# Editing a minibinder against a HypC/HybG/HupF chaperone

The target was a HypC/HybG/HupF family hydrogenase formation chaperone from Spartinivicinus, and the binder was a 90-residue helical miniprotein. All structures were predicted, and all verdicts on binding were computed from them rather than measured.

Target sequence: MCLGIPAKIIAITDLANSLALAETAGVQRQVSVAMLTLKGKTIESLVGEWVLLHVGFAMALINQEEADRALDLLAQMDPDSQ

Starting design: GSSEEDDEEIERLLEEILDLSEEIIDRFLEKHGLSEEDAREFFGSDSLEEFKKRYREGAKRFAKTLRERNPEAAREYLELWRDFLRRVLQ

This is the structural model for those sequences.
């Protein structure tokens, strides 16, 4: 179970149910972006944005620099990521 | 030593992250007028309380794994996590 993983939204897969395709390090997964509407963002505007995933849900928007920093720290804690 | 101080700070950070995450979930449900039954469909659990329990347990296990691998990196990562969640609530 991975919590707090940064991912990039690459497509909206189901607008009505707020589902999107997210990618981390080449691995794609379908995630819910419904909770990001708290800040008034349209679902369509999320394509190209980075998010922080919690158990299949996007909980926060982050920028590219923040995503890179988070991924770097995760790599420091993963022996396979050299 | 310093790993004990990192462990204590990691626990404090994790509790704050969990409280923030639950608040975000609660505000989402309230904003959209969603019931506990609706939360079951969104979160794949028998109840909102069951989802929150699984989320807390999973986060604690994940944080423990990170702390065992590299406690300084784990602390910095959890600080980023907390800051991201705080921003959602602002």
């Amino acid at each position: 179970m991975c919590l707090g993983i940064p991912a990039k939204i690459i497509a909206i897969t189901d607008l009505a149910n707020s589902l999107a395709l997210a990618e981390t390090a080449g691995v794609q997964r379908q995630v819910s972006v419904a909770m990001l509407t708290l800040k008034g963002k349209t679902i369509e505007s999320l394509v190209g944005e980075w998010v922080l995933l919690h158990v299949g849900f996007a909980m926060a928007l982050i920028n590219q620099e923040e995503a890179d920093r988070a991924l770097d720290l995760l790599a420091q804690m993963d022996p396979d990521s050299q | 030593g310093s790993s004990e101080e990192d462990d204590e700070e990691i626990e404090r950070l994790l509790e704050e992250i969990l409280d923030l995450s639950e608040e975000i979930i609660d505000r989402f449900l309230e904003k959209h007028g969603l019931s506990e039954e609706d939360a079951r469909e969104f979160f794949g659990s028998d109840s909102l309380e069951e989802f929150k329990k699984r989320y807390r347990e999973g986060a604690k296990r994940f944080a423990k794994t990170l702390r065992e691998r590299n406690p300084e990196a784990a602390r910095e990562y959890l600080e980023l996590w907390r800051d991201f969640l705080r921003r959602v609530l602002q």

The starting binder touched the target with four helices. On helix 1, Phe28 lay against target Ala34, Met35 and Leu38. On helix 3, Tyr55 met target His54 and Val55. Helix 4 set Tyr77, Leu80, Trp81 and Phe84 across the target's strands and the helix running from its Glu66 to Met77, while binder Glu76 and Arg87 formed salt bridges with target Arg69 and Glu66, respectively.

Each design was made by editing the best binder so far, called the parent, and was compared with it.

## 1. Leu66→Tyr/Val88→Gln

Binder Leu66, on helix 3, touched target Met77, and Val88, on helix 4, touched target Ala60. Compared with the parent, the pair of edits produced tighter predicted binding.

Tyr66 kept Met77 and added a hydrogen bond to target Asp78. Gln88 kept Ala60, reached target Lys39 and hydrogen-bonded to the backbone of target Leu61. Longer side chains with polar tips may have suited these spots, though the credit could not be divided. This design became the parent.

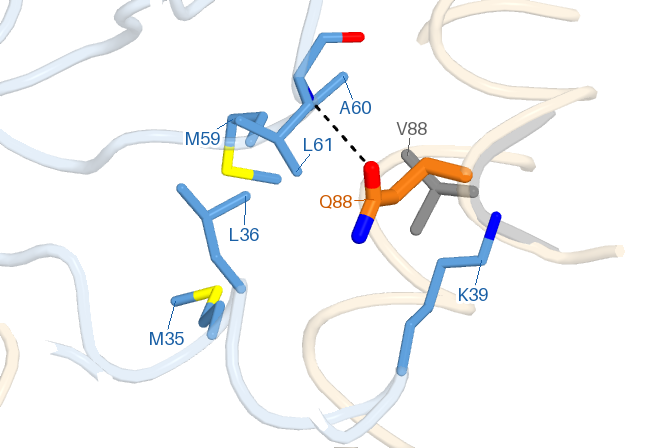
Val88→Gln, with the old side chain in gray, the new one in orange and target residues, including Lys39, Ala60 and Leu61, in blue. The close-ups each come from a single predicted structure, whose polar contacts are dashed; the description keeps to bonds found in a majority of the models.

## 2. Phe28→Tyr/Phe42→Tyr

Binder Phe28 rested on target Ala34 and Met35, and Phe42, on helix 2, also met Ala34. The edits yielded a binder predicted to grip the target about as firmly as the parent.

Both tyrosines kept those contacts, and neither hydroxyl found a hydrogen-bond partner on the target, so the rings probably did the same job as before. The parent was kept.

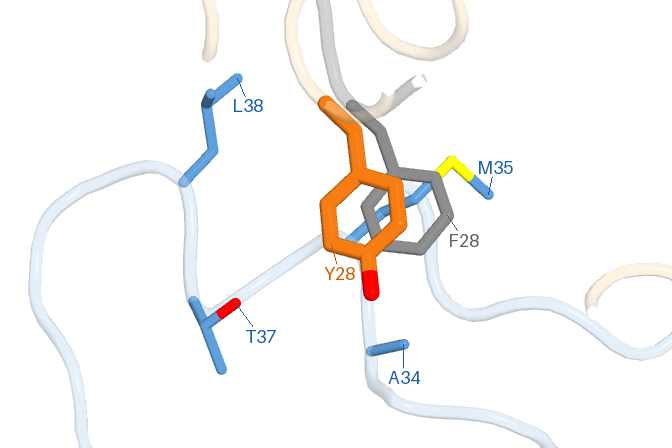
Phe28→Tyr beside target Ala34, Met35, Thr37 and Leu38.

## 3. Phe84→Ala

Binder Phe84, on helix 4, lay against target Leu52, Ile62 and Glu66. Applied to the parent, the edit was predicted to favor binding.

Ala84 only grazed the target, and binder Gln88 lost its hydrogen bond. However, binder Leu80 now reached target Leu52 and Glu66, and Trp81 reached target Leu53. The bulky ring had perhaps kept its neighbors from settling against the surface. This design became the parent.

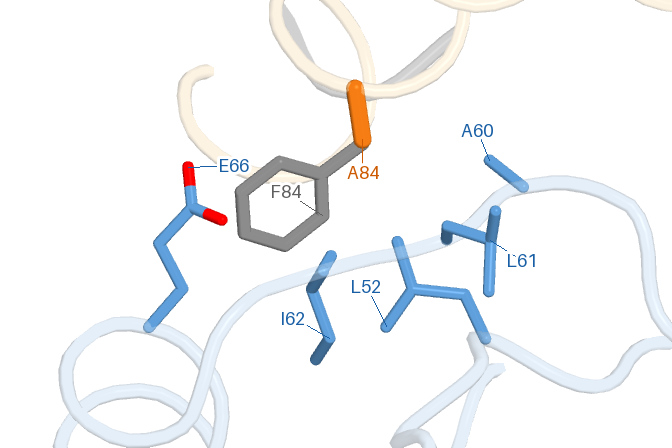
Phe84→Ala near target Leu52, Ala60, Leu61, Ile62 and Glu66.

## 4. Tyr55→Phe/Phe62→Leu/Leu85→Ala

Binder Tyr55 touched target His54, Val55 and Met59, with a backbone hydrogen bond to His54. Phe62, further along helix 3, met target Leu3 and Leu74, and Leu85, on helix 4, met target Met59. Together the edits produced predicted binding equivalent to the parent's.

Phe55 preserved the tyrosine's contacts, suggesting the hydroxyl was dispensable. Leu62 shifted to target Met1, Cys2 and Leu3, and Ala85 gave up Met59, while binder Tyr77 gained contact with target Leu3. Gains and losses may have canceled, and the edits were dropped.

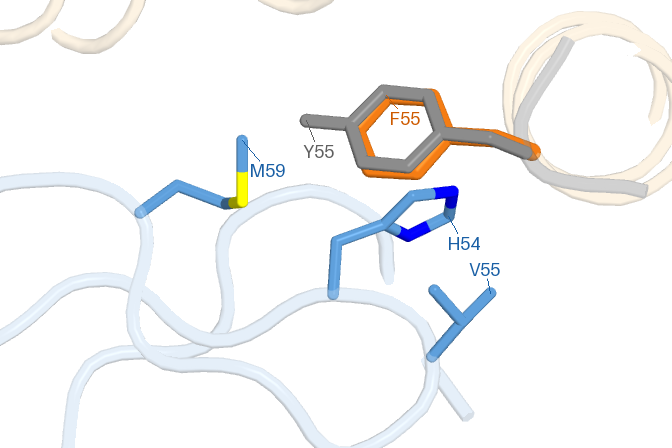
Tyr55→Phe beside target His54, Val55 and Met59.

## 5. Phe42→Trp/Phe62→Tyr/Ala73→Glu

Binder Phe42 only brushed target Ala34 and Phe57, Phe62 touched target Leu3 and Leu74, and Ala73, on helix 4, touched target Met77. The resulting binder was expected to hold the target about as firmly as the parent.

Trp42 settled on Ala34, Tyr62 kept only Leu3, and Glu73 spread over target Leu73, Gln76 and Met77. The larger side chains made no hydrogen bond or salt bridge to the target, which may be why they added little. The parent stayed.

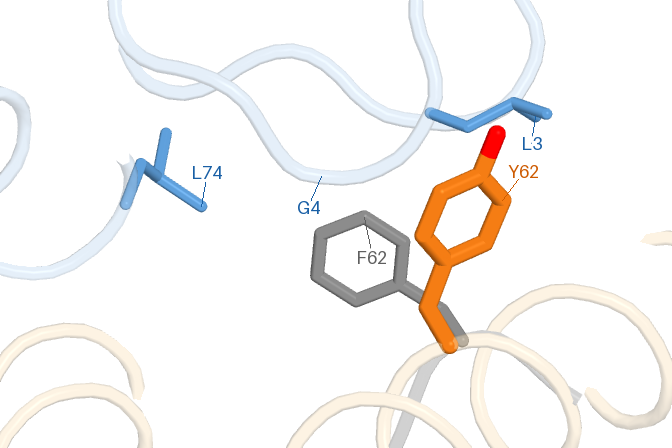
Phe62→Tyr near target Leu3, Gly4 and Leu74.

## 6. Phe62→Leu/Trp81→Met

Binder Phe62 lay on target Leu3 and Leu74. Trp81, on helix 4, covered target Gly4, Leu52, Leu53, His54 and Met59 and hydrogen-bonded to the Gly4 backbone. On this parent, the pair was predicted to be binding-neutral.

Leu62 kept Leu3, while Met81 reached only target Leu3, Gly4 and Leu52. Binder Ile25 picked up target Met59, perhaps offsetting some lost coverage, but one edit could also have masked the other. The pair was not carried forward.

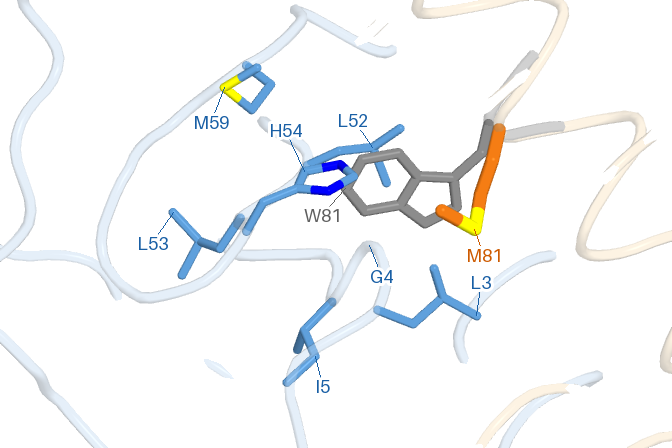
Trp81→Met among target Leu3, Gly4, Leu52, Leu53, His54 and Met59.

## 7. Glu15→Arg/Lys60→Glu/Phe62→Leu

Binder Glu15, on helix 1, and Lys60, on helix 3, had no lasting contact with the target, while Phe62 touched target Leu3 and Leu74. Relative to the parent, these edits produced tighter computed binding.

Arg15 and Glu60 stayed clear of the target, and Leu62 kept only Leu3. Binder Ala73 gained target Gln76, and Tyr66 lost target Asp78. These contacts did not explain the gain. The charge reversals may have acted indirectly, but no edit was isolated. This design became the parent.

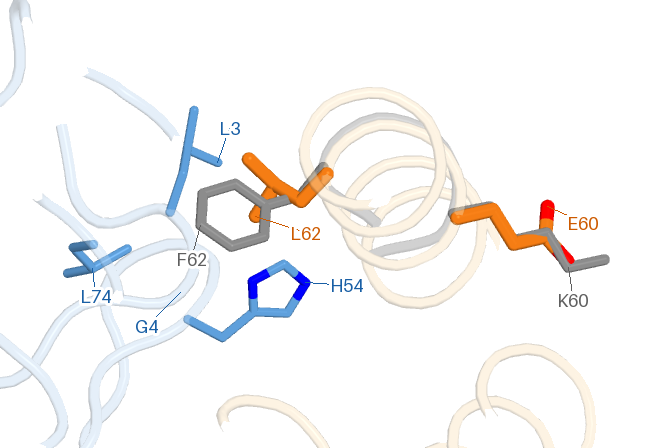
Phe62→Leu and Lys60→Glu, with target Leu3, Gly4, His54 and Leu74.

## 8. Ser21→Leu/Phe28→Tyr

On helix 1, binder Ser21 skimmed target Met59, and Phe28 sat on target Ala34 and Met35. The edits yielded a binder predicted to grip less firmly than the parent.

Leu21 pressed against Met59, and Tyr28 added target Leu38, so the extra contact brought no benefit. Because Tyr28 had been tolerated in design 2, crowding by the leucine was the likelier cause. The parent was kept.

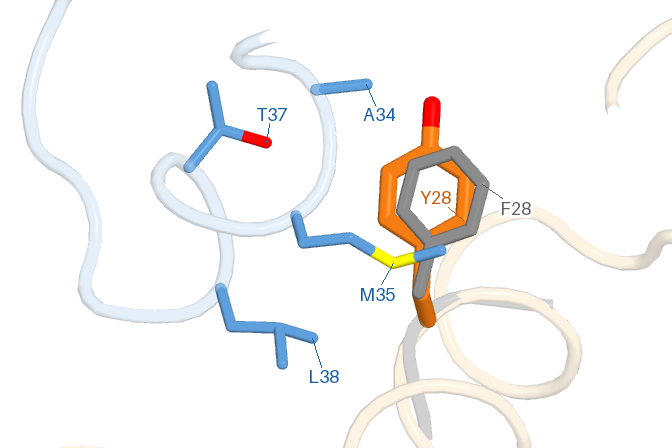
Phe28→Tyr with target Ala34, Met35, Thr37 and Leu38.

## 9. Ser21→Leu

Binder Ser21, at the fringe of target Met59, was now edited alone. Applied to the parent, the edit disfavored binding in the prediction.

Leu21 again met Met59, while binder Tyr55 lost its contact with that methionine. A branched side chain here may have competed for space that the interface already used. This edit could account for the loss in design 8, and it was discarded.

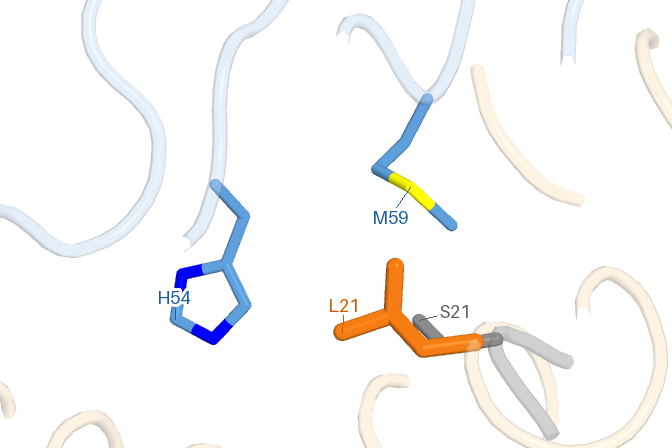
Ser21→Leu near target His54 and Met59.

## 10. Glu36→Asp

Binder Glu36, on helix 2, made no sustained contact with the target. The edit produced modelled binding equivalent to the parent's.

Asp36 was also out of reach. Shortening a side chain away from the interface while keeping its charge presumably changed little for the target. The parent stayed.

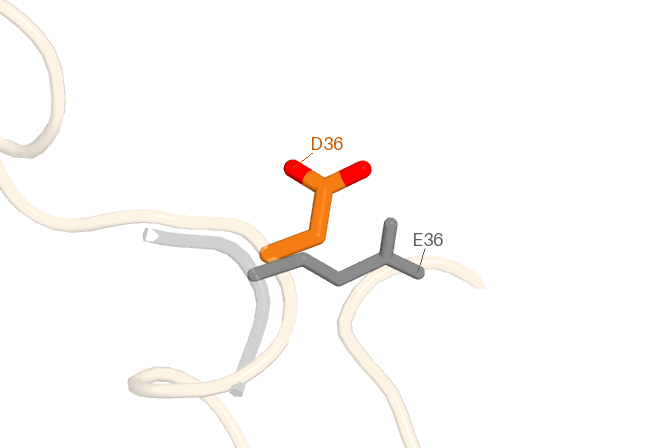
Glu36→Asp, with no target residue close enough to be drawn.

## 11. Phe42→Tyr

Binder Phe42 made only glancing contact with target Phe57. The edit gave a binder predicted to grip just as firmly as the parent.

Tyr42 was equally peripheral. Together with designs 2 and 5, this suggested that the position tolerated different aromatic rings because it contributed little. The edit was dropped.

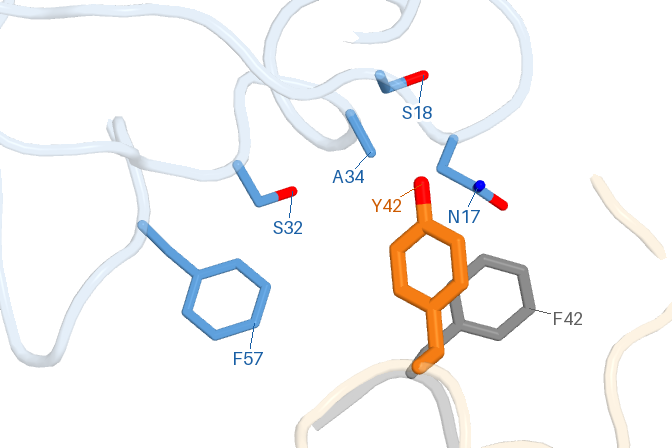
Phe42→Tyr near target Asn17, Ser18, Ser32, Ala34 and Phe57.

## 12. Lys31→Arg

Binder Lys31, on helix 1, lay along target Leu38 and hydrogen-bonded to the backbone of target Thr37 and Leu38. The edit was computed to be binding-neutral on the parent.

Arg31 reproduced these interactions. Backbone carbonyls can accept hydrogen bonds from either long, basic side chain, which probably made the two interchangeable. Lys31 was retained.

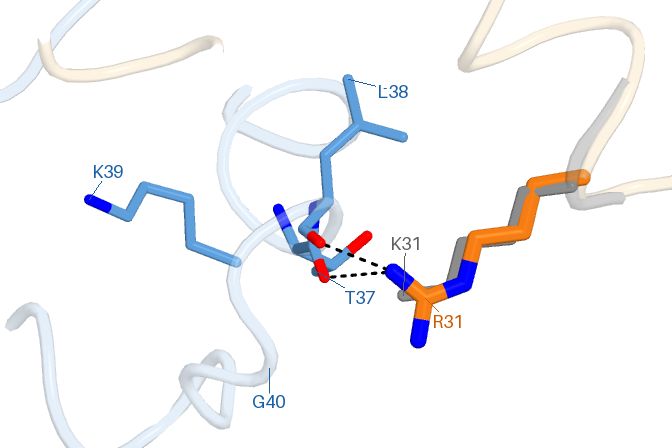
Lys31→Arg beside target Thr37, Leu38, Lys39 and Gly40.

## 13. Phe28→Tyr/Lys31→Arg/Trp81→Met

Binder Phe28 touched target Ala34 and Met35, Lys31 bonded to the backbone of target Thr37 and Leu38, and Trp81 spanned target Gly4, Leu52, Leu53, His54 and Met59. Compared with the parent, the edits produced looser predicted binding.

Tyr28 added Leu38, and Arg31 lost the bond to Thr37. Met81 touched only target Leu3 and Gly4, and binder Leu80 lost target Leu52. Unlike in design 6, the methionine missed Leu52 as well, so uncovering that strand was a plausible cause. The parent was kept.

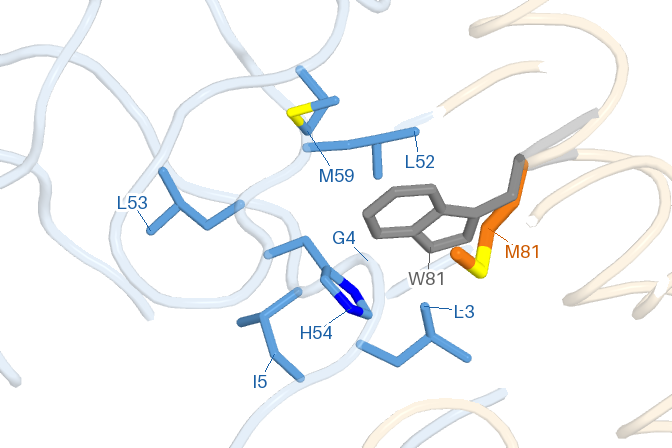
Trp81→Met with target Leu3, Gly4, Leu52, Leu53, His54 and Met59.

## 14. Phe28→Tyr

Binder Phe28, resting on target Ala34 and Met35, was edited alone. The new binder was expected to hold the target as firmly as the parent.

Tyr28 kept both contacts, although binder Lys31 no longer lay against target Leu38 and binder Arg69 lost its hydrogen bond to the backbone of target Met77. Either ring seemed adequate for this hydrophobic patch. Phe28 was retained.

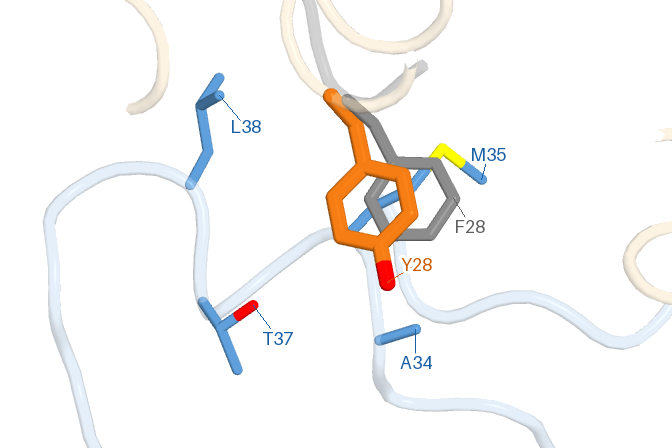
Phe28→Tyr next to target Ala34, Met35, Thr37 and Leu38.

## 15. Tyr66→Leu/Trp81→Met

Binder Tyr66 lay against target Leu74 and Met77, and Trp81 covered target Gly4, Leu52, Leu53, His54 and Met59. Applied to the parent, the pair was predicted to strongly disfavor binding.

Leu66 kept only Met77, and Met81 again retreated to target Leu3 and Gly4. Binder Lys31 and Tyr55 lost hydrogen bonds to target Leu38 and His54, respectively. Removing both rings may have loosened the fit more widely. The drop was larger than in design 13, hinting that Leu66 contributed. The edits were discarded.

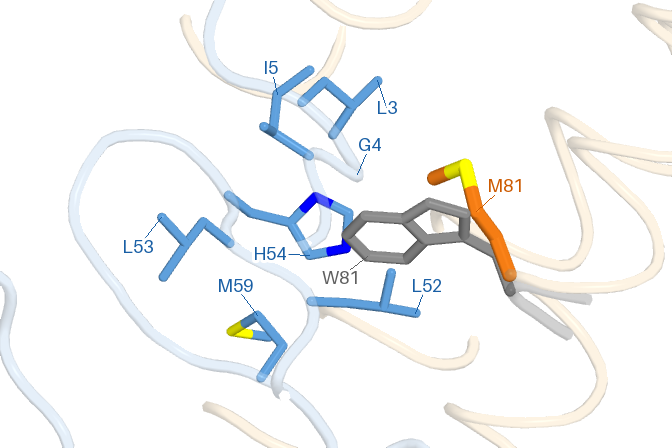
Trp81→Met near target Leu3, Gly4, Leu52, His54 and Met59.

## 16. Tyr77→His

Binder Tyr77, on helix 4, nestled against target Ala70, Leu73, Leu74 and Met77 and hydrogen-bonded to the backbone of target Gly4. The edit produced looser computed binding than the parent's.

His77 kept the same partners, including the hydrogen bond, though binder Trp81 lost target Leu53. The smaller, more polar ring probably filled this hydrophobic site less well. Tyr77 was retained.

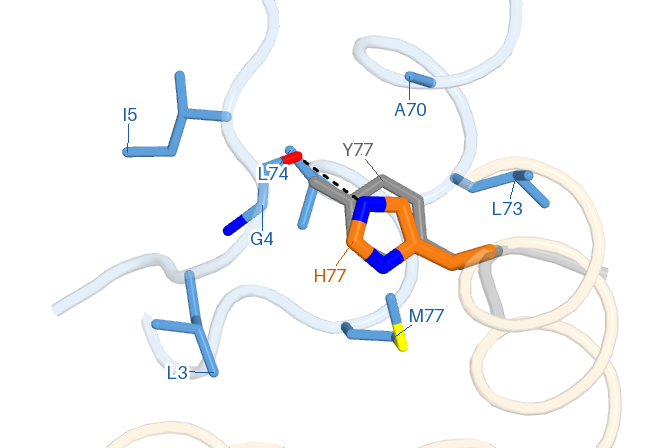
Tyr77→His among target Gly4, Ala70, Leu73, Leu74 and Met77.

## 17. Tyr66→Phe

Binder Tyr66 touched target Leu74 and Met77, without the hydrogen bond to target Asp78 seen in design 1. The edit yielded a binder predicted to grip about as firmly as the parent.

Phe66 kept both hydrophobic contacts, suggesting that the ring mattered more than the hydroxyl. The parent stayed.

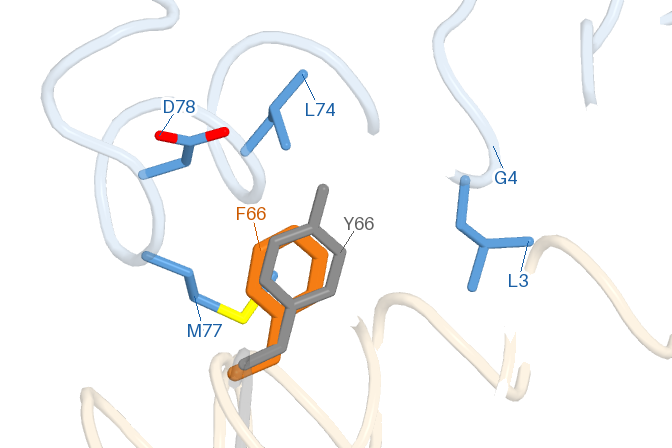
Tyr66→Phe near target Leu74, Met77 and Asp78.

## 18. Tyr55→Leu/Asn70→Ser/Leu85→Tyr

Binder Tyr55 touched target His54, Val55 and Met59, with its backbone bonded to His54. Asn70, in a loop, grazed target Gln76 and Met77, and Leu85 met target Met59. On the parent, the combination was predicted to disfavor binding.

Leu55 lost Met59 and the hydrogen bond, and Ser70 remained marginal. Tyr85 hydrogen-bonded to His54 and touched Met59 and target Ala60, but binder Leu80 and Trp81 lost target Leu52 and Leu53, respectively. Either the missing ring at 55 or the added bulk at 85 could have disturbed the fit. The edits were dropped.

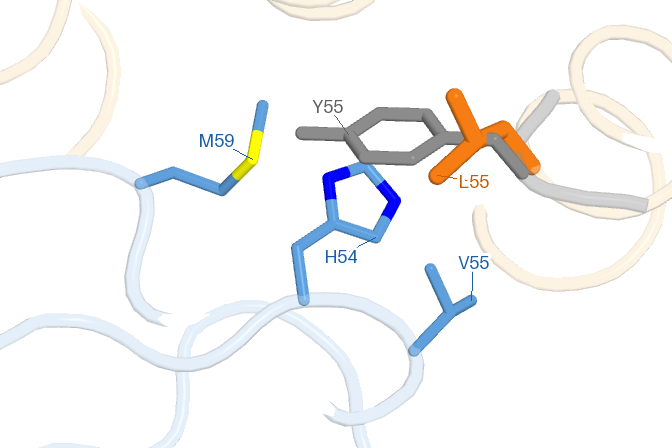
Tyr55→Leu beside target His54, Val55 and Met59.

## 19. Phe28→Tyr/Lys31→Arg

Binder Phe28 lay on target Ala34 and Met35, and Lys31 bonded to the backbone of target Thr37 and Leu38. Compared with the parent, the pair produced equivalent predicted binding.

Tyr28 added Leu38, and Arg31 kept its bond to Leu38 but lost that to Thr37, just as in design 13. That design differed only by Trp81→Met, which tied its loss to the methionine. The parent was kept.

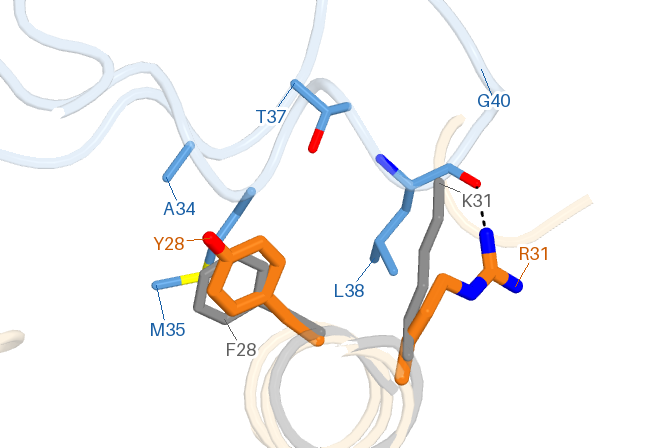
Phe28→Tyr and Lys31→Arg beside target Ala34, Met35, Thr37 and Leu38.

## The final design

Design 7 was the best overall, carrying Glu15→Arg/Lys60→Glu/Phe62→Leu/Leu66→Tyr/Phe84→Ala/Val88→Gln. Its interface was modelled with confidence, and its predicted binding was far better than the starting design's.

Final sequence: GSSEEDDEEIERLLREILDLSEEIIDRFLEKHGLSEEDAREFFGSDSLEEFKKRYREGAERLAKTYRERNPEAAREYLELWRDALRRQLQ

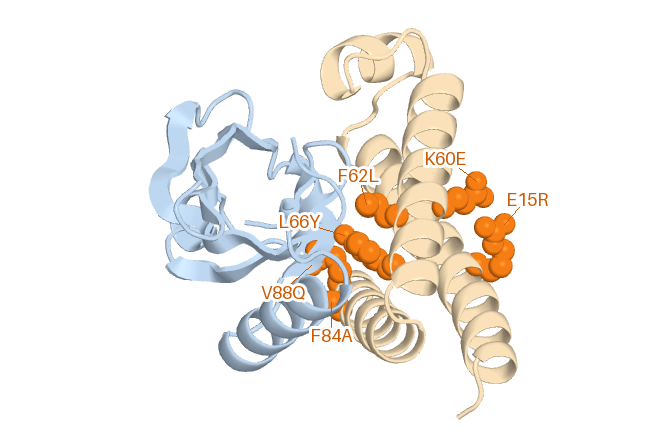
The whole final complex, with the target in pale blue, the binder in pale orange and side chains that differ from the start as orange spheres.

## What this target wants from a binder

The predictions favored large aromatic side chains on the target's hydrophobic surfaces. Binder Trp81 covered the strand around target Leu52 to His54, and Tyr77 filled the site between target Gly4 and the helix bearing Leu74 and Met77. Tyrosine or phenylalanine served at binder position 66, against target Leu74 and Met77, and at 28, against target Ala34 and Met35. A ring also appeared suitable at 55, though that position was never edited alone.

Around these, lysine or arginine at binder position 31 supplied hydrogen bonds to the target backbone near Leu38. The salt bridges from binder Glu76 and Arg87 to target Arg69 and Glu66 persisted but went untested. Positions 36 and 42 were indifferent to the edits tried, and Arg15, Glu60, Leu62 and Gln88 were favored only as members of groups.

The predictions also favored small side chains beside the main contacts, with alanine preferred to phenylalanine at binder position 84 and serine to leucine at 21. They argued against bulk at those spots, against histidine at 77 and, in the final background, against methionine at 81, especially together with leucine at 66.